Fitting a nanobody to a MoaF-like protein

The site on this bacterial MoaF-like domain-containing protein mixes hydrophobic side chains on strands with loops carrying acidic and polar groups. A binder has to cover the greasy surface while leaving those polar groups either a partner or access to water.

Target: MPLQAILHTVIFRSRGIEMVAQATSPLDVGQVLEISFQPFTPRMTIHSEWELTVEIVSGDNVGFSDRVEYEAVAIRDNLVLLSWQEHIGSTIVHVLDFHSGEAHTVVTPDEGDVMRLKGCIENK

Starting nanobody: EVQLQASGGGLVQAGGSLRLSCAASRSLSSLPLMGWYRQAPGKQRELVASILRDGTTNYPDSVKGRFAISRDNAENTVYLQMNSLKPEDTAVYYCNTLFAGVASFWGQGTQVTVSS

Folding the sequences together gives this model.
Amino acid sequence: MPLQAILHTVIFRSRGIEMVAQATSPLDVGQVLEISFQPFTPRMTIHSEWELTVEIVSGDNVGFSDRVEYEAVAIRDNLVLLSWQEHIGSTIVHVLDFHSGEAHTVVTPDEGDVMRLKGCIENK
Amino acid sequence: EVQLQASGGGLVQAGGSLRLSCAASRSLSSLPLMGWYRQAPGKQRELVASILRDGTTNYPDSVKGRFAISRDNAENTVYLQMNSLKPEDTAVYYCNTLFAGVASFWGQGTQVTVSS
């Protein structure tokens, strides 16, 4: 059985296929971002091209944190699509506009309604 | 919507132990995260323990090794065992459940007072 036939059959491995185009993250290792939403502030600490920690640093849920695998796509200069899934099952999508300093965020909880938020980006 | 009822607070001597309970209005298996927070007068509310649906726990350094969160799915109840209590543990303790970093439901608080 030729190896090429086996590799063709398994090309639908989700993680390996999806990430080949994203070898370089538009976010810098060691970068710390906060987004000030009205009711709360998450802080993201970039550990690598594919891992970050999100921590709630203000609001009702201060102390919640999660180390997650993220994907970041530079849509264009100063415009980044940043996303991850949390261990509690929520999916987080940020559109970060570094030119305006605005973030547009969608949170899809494991259960409950989708949440749409707008906030201000702060470098730390 | 989820309703939570915290109980078991009281007055205890330093070095003593206390166990808090948080009864939930729905199955714990349907709640992705349960947590205990505390708030002392003039301070912000802070996390003291959390437990994921899969049983993974988390604690800040200030209580690690002294506090233990657990759950009983049959009784729909989450517990906080507090050992080696110190006066600085004096606070109102709250339980919550969290579906996202911004989407949570909270119980009423229960007062814990640790005397020297």

Every structure and effect described here comes from computational prediction of the interface, not from measurement. Numbering runs sequentially along each chain, without an antibody scheme. Mutations are always in the binder, and each candidate is compared with the template, the best design up to that point.

1. L33I/L98W changes two leucines that lie against target Phe64: Leu33 in CDR1, which also meets target Ile88, and Leu98 in CDR3, which also meets target Asn61. The predicted effect is strongly negative, and no reliable pose emerges. The indole may be too large, or the branching of isoleucine awkward, but the two cannot be separated.

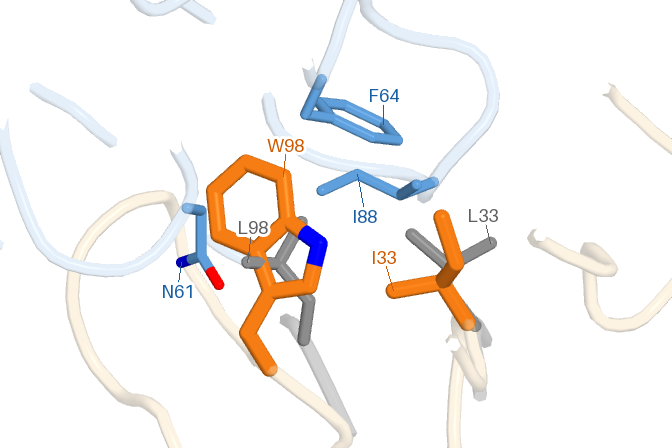
L33I/L98W near target Asn61, Phe64 and Ile88, with old side chains gray, new ones orange and target residues blue. The close-ups each come from a single predicted structure, whose polar contacts are dashed; the text counts only contacts that most of the models share.

2. L33F/G101D pairs another substitution at Leu33 with one at CDR3 Gly101, whose backbone hydrogen-bonds to target Asn61. The predicted effect is positive, making this the template. Phe33 keeps the leucine's partners, while Asp101 retains the hydrogen bond and reaches target Ile56 and Phe64. Binder Pro32 and Phe99 also pick up target Asp110. Added packing plausibly outweighs placing a carboxylate near target Glu86, though either mutation could be responsible.

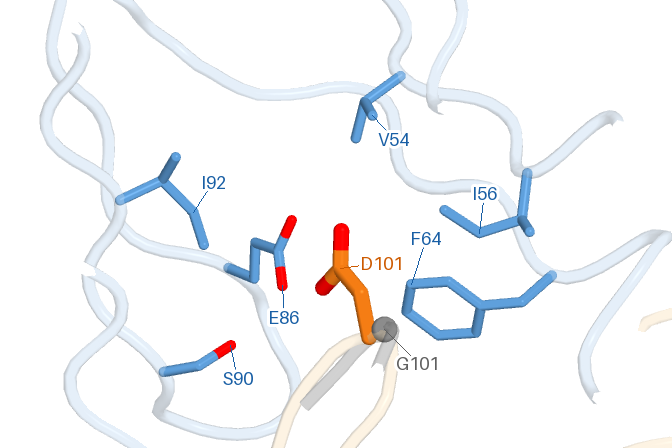
G101D among target Ile56, Phe64 and Glu86.

3. D101K/S104F reverses the charge near target Glu86 and enlarges CDR3 Ser104, which only grazes target Asn61. A large negative effect is predicted, with no dependable placement of the binder. Lysine looks attractive electrostatically, but its length, or the new ring at 104, may not be accommodated.

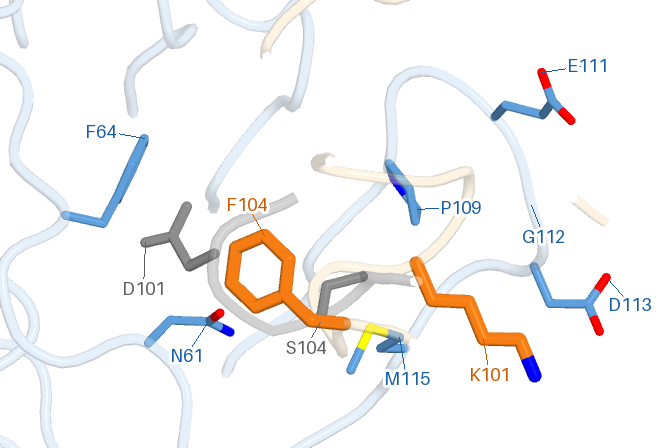
D101K/S104F overlaid on the template's pose, with target Asn61, Phe64, Pro109 and Met115.

4. N58Y/D101E replaces CDR2 Asn58, in marginal contact with target Ser65, and lengthens the acid lying on target Ile56 and Phe64. Here the prediction is positive, and both mutations enter the template. Tyr58 just brushes target Gly63, and Glu101 keeps the aspartate's contacts, including its proximity to target Glu86. The contacts do not explain the gain.

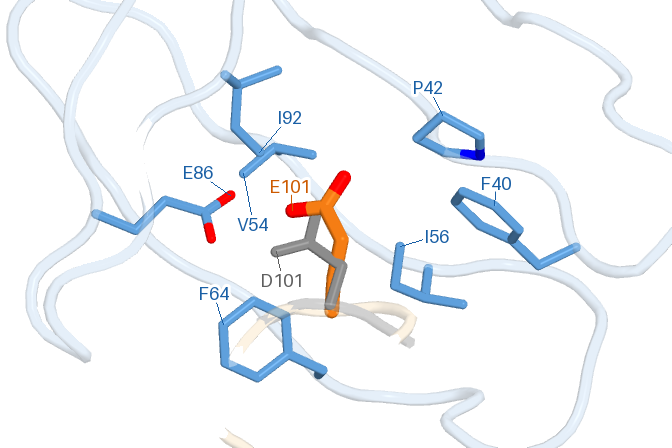
D101E with target Phe40, Ile56, Phe64 and Glu86.

5. L98F/A103L enlarges two CDR3 residues, Leu98 against target Asn61 and Phe64, and Ala103 against target Pro109. The predicted effect is heavily negative. Phe98 additionally reaches target Ile88 and Leu103 stays on Pro109, but binder Pro32 and Phe99 lose contacts with target Asp110. Binder Glu101 trades target Phe64 for Phe40, suggesting that the extra bulk shifts the loop.

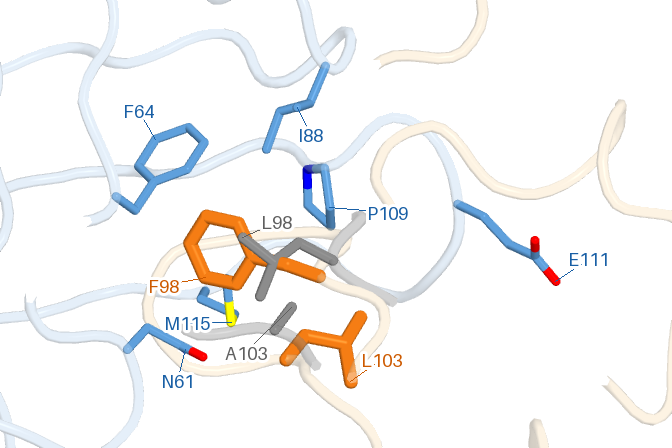
L98F/A103L near target Phe64, Ile88 and Pro109.

6. E101V removes the acid that rests on target Ile56 and Phe64, close to Glu86. The effect is predicted to be positive, and Val101 is carried forward. It gives up the backbone hydrogen bond but packs against target Phe40, Ile56, Asn61 and Phe64. Binder Tyr37 gains a hydrogen bond to Asn61, and binder Val102 reaches target Val107. This largely hydrophobic hollow evidently tolerates an acid, but valine probably fills it without the cost of desolvating a charge beside a like charge.

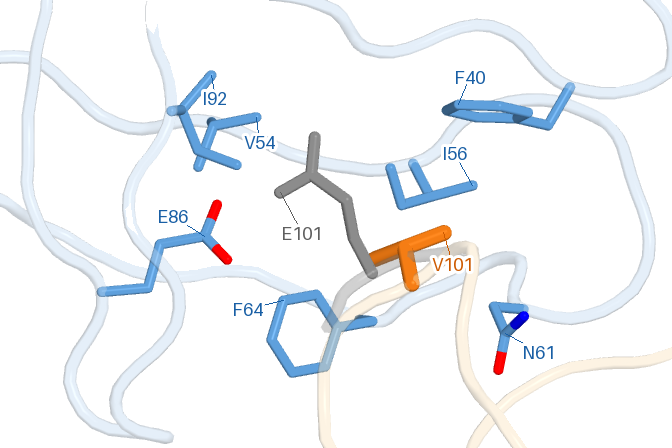
E101V among target Phe40, Ile56, Asn61, Phe64 and Glu86.

7. L98P puts proline in place of the leucine on target Phe64. The result is a strongly negative predicted effect and no convincing complex. Proline shortens the side chain, removes the amide hydrogen and restricts the backbone, any of which could disturb CDR3.

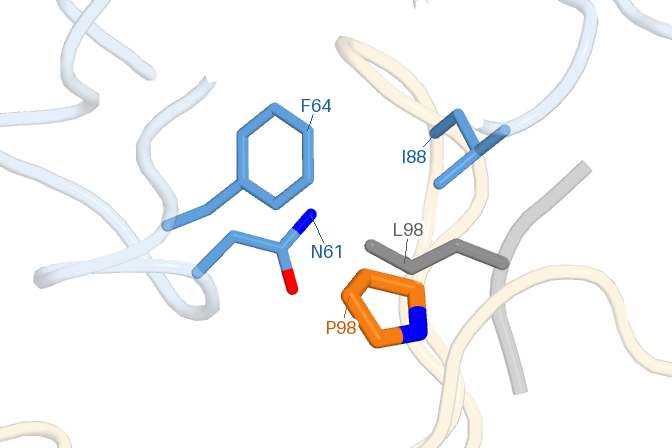
L98P near target Asn61, Phe64 and Ile88.

8. L98V shortens the same leucine by one carbon at its contact with target Phe64. The predicted effect is negative and large. Valine still touches Phe64, but binder Pro32 and Phe99 stop packing against target Asp110, and binder Val101 leaves target Asn61. Leucine may act as a spacer that positions its neighbors.

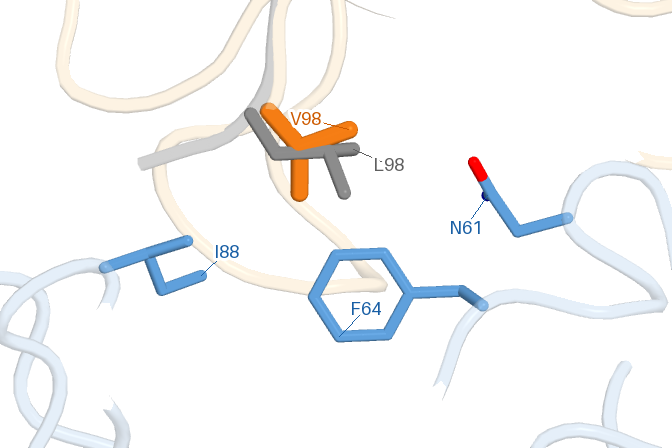
L98V with target Asn61, Phe64 and Ile88.

9. L98F, now alone, sets an aromatic ring where Leu98 meets target Phe64. The prediction comes out negative. The ring adds target Ile88, and binder Ser104 hydrogen-bonds to target Asn61, but binder Pro32, Val101 and Ala103 lose target Asp110, Phe40 and Pro109, respectively. With smaller and larger replacements both faring worse, this position seems to select for leucine's shape.

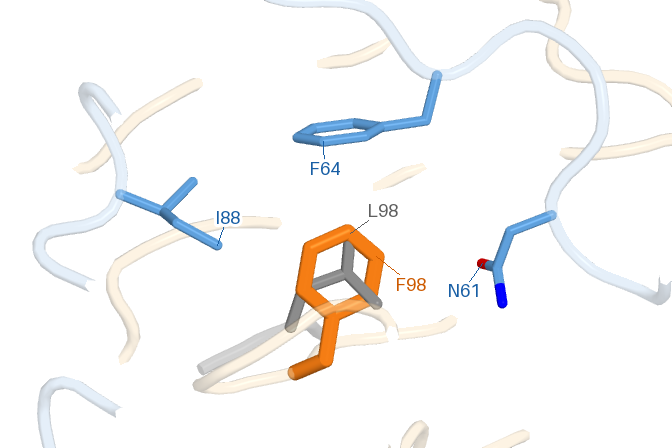
L98F with target Asn61, Phe64 and Ile88.

10. V102R introduces a charge where CDR3 Val102 contacts target Phe40, Val107 and Met115. Its predicted effect is negative. Arginine keeps Phe40 and Met115 but loses Val107 and finds no salt bridge, while binder Pro32 and Phe99 let go of target Asp110. A guanidinium group is probably ill suited to this nonpolar patch, however acidic the nearby loop.

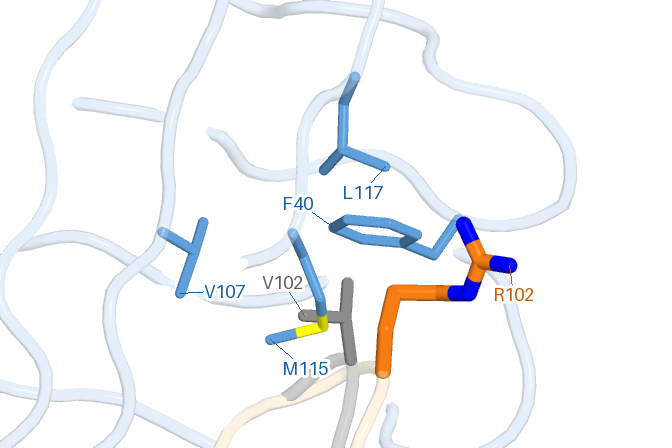
V102R against target Phe40, Val107, Met115 and Leu117.

11. F33Q/F99R makes two aromatic positions polar. Phe33 covers target Phe64 and Ile88, while CDR3 Phe99 lies along target Asp110 and Glu111, with a backbone hydrogen bond to Asp110. The predicted effect is sharply negative. Gln33 retains only Ile88, and Arg99 skims the acidic loop without a salt bridge or the backbone bond. Lost ring packing at either position could account for this.

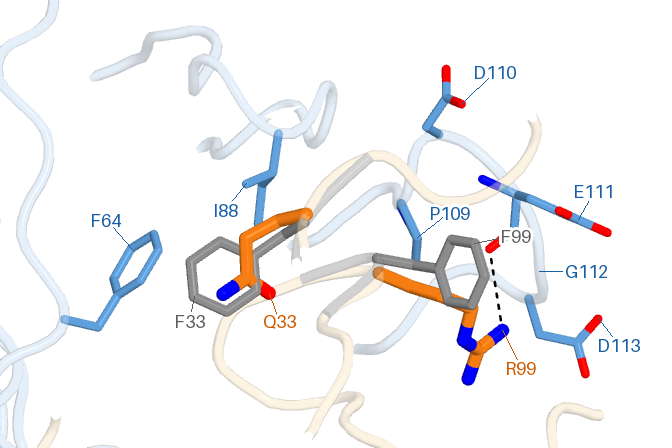
F33Q/F99R near target Phe64, Ile88, Asp110 and Glu111.

12. L52R/R53L swaps adjacent CDR2 residues: Leu52 lightly touches target His87 and Ile88, and Arg53 forms a salt bridge with target Asp110. A negative effect is predicted. Arg52 pairs with target Asp66 and packs against His87, but Leu53 has no consistent partner, and binder Pro32 and Phe99 also lose Asp110. The new salt bridge apparently does not make up for releasing that loop.

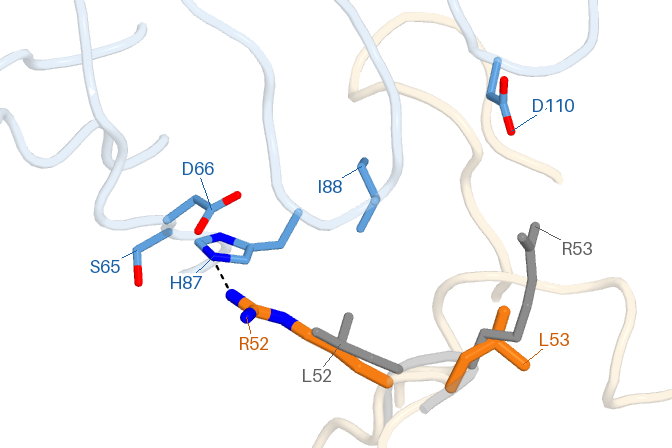
L52R/R53L with target Asp66, His87, Ile88 and Asp110.

13. F33L restores the starting leucine in place of the ring on target Phe64 and Ile88. The predicted effect is negative. Leucine touches both partners, yet binder Tyr37 and Asn96 lose their hydrogen bonds to target Asn61, and binder Pro32 loses target Asp110. This isolates a benefit of Phe33, whose broader surface probably seats the binder better.

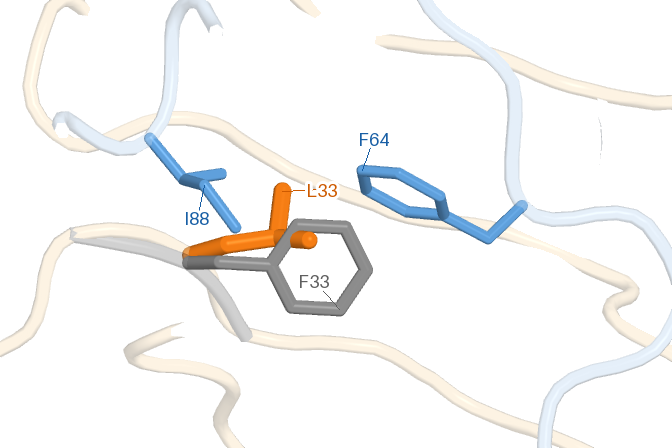
F33L against target Phe64 and Ile88.

14. F33L/A100Y combines that reversion with enlargement of CDR3 Ala100, which rests on target Pro109. The predicted effect is severely negative, leaving no trustworthy pose. Since F33L alone costs less, the further loss points to tyrosine, at least alongside Leu33, probably because it lacks room.

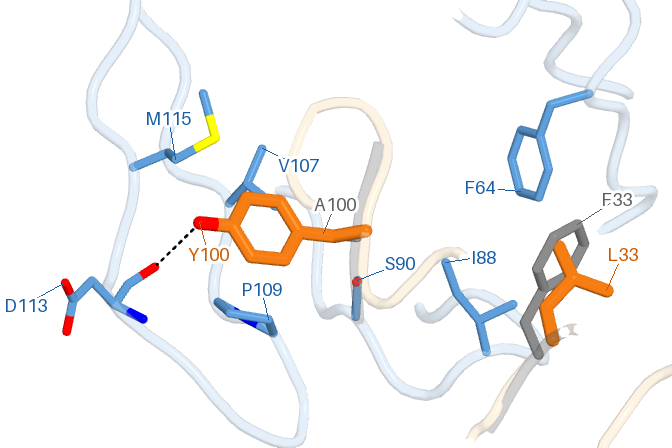
F33L/A100Y near target Phe64, Ile88, Val107 and Pro109.

15. P32L/N96H alters CDR1 Pro32, in contact with target Ile88 and Asp110, and CDR3 Asn96, hydrogen-bonded to target Asn61. The predicted effect is strongly negative. His96 preserves that bond, but Leu32 touches only Ile88. The hydrogen bond from binder Tyr37 to Asn61 disappears, as does the salt bridge from binder Arg53 to Asp110. A looser CDR1 or crowding around Asn61 could each contribute.

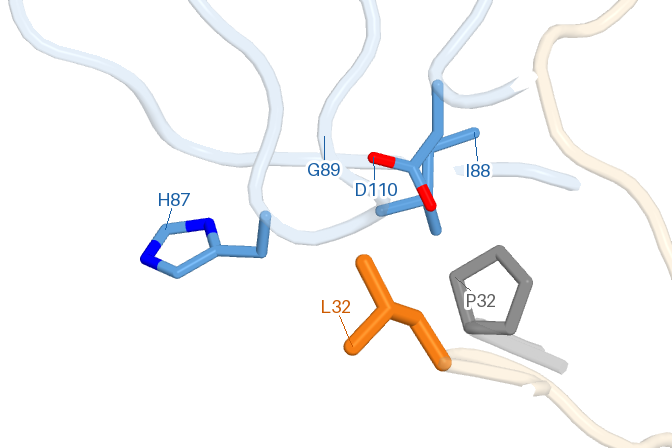
P32L beside target His87, Ile88 and Asp110.

16. Y58F/F99L removes the hydroxyl from Tyr58, at the fringe near target Gly63, and replaces the Phe99 ring on target Asp110 and Glu111. The prediction is for a large negative effect. Phe58 makes no steady contact, and Leu99 leaves the acidic loop, its backbone bonding to target Ser90 instead. Position 99 is the likelier cause, given its more extensive contacts, but it is not tested alone.

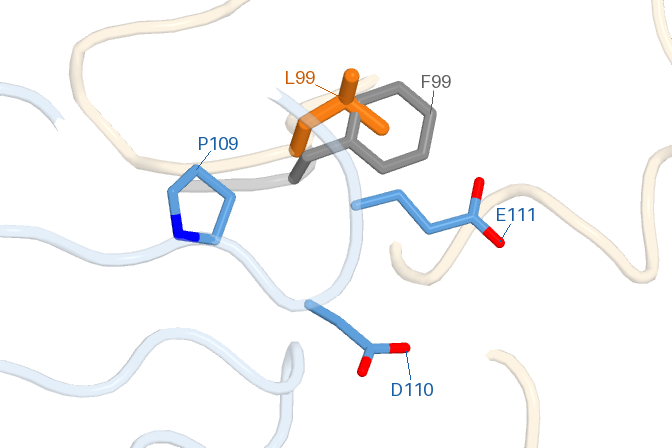
F99L beside target Pro109, Asp110 and Glu111.

The best design is candidate 6, which differs from the start by L33F/N58Y/G101V. Its interface is modelled with confidence and is predicted to be far better than the starting one.

Final nanobody: EVQLQASGGGLVQAGGSLRLSCAASRSLSSLPFMGWYRQAPGKQRELVASILRDGTTYYPDSVKGRFAISRDNAENTVYLQMNSLKPEDTAVYYCNTLFAVVASFWGQGTQVTVSS

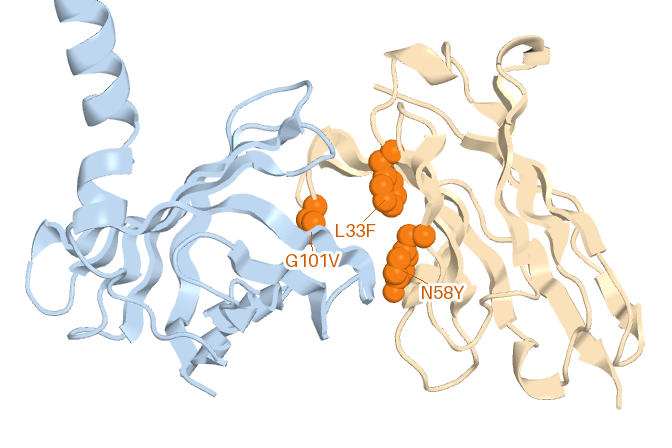
The final complex, with the target pale blue, the binder pale orange and side chains that differ from the start as orange spheres.

The predictions favor a closely fitted hydrophobic center. Binder position 33 prefers phenylalanine over target Phe64 and Ile88, and position 98 prefers leucine against Phe64. Compact nonpolar side chains suit positions 101 and 102, where valines cover target Phe40, Ile56, Phe64, Val107 and Met115. Alanines at binder positions 100 and 103 lie against target Pro109, and enlarging them, tried only in paired mutations, brings no gain.

Around that center, the favored design holds two target loops. Binder Tyr37 and Asn96 hydrogen-bond to target Asn61. On the acidic loop, binder Arg53 and Arg26 pair with target Asp110 and Glu111, respectively, supported by binder Pro32 and Phe99. The predictions argue against resizing Leu98, placing charge in the hydrophobic center, or accepting a new contact at the expense of the existing hold on target Asp110.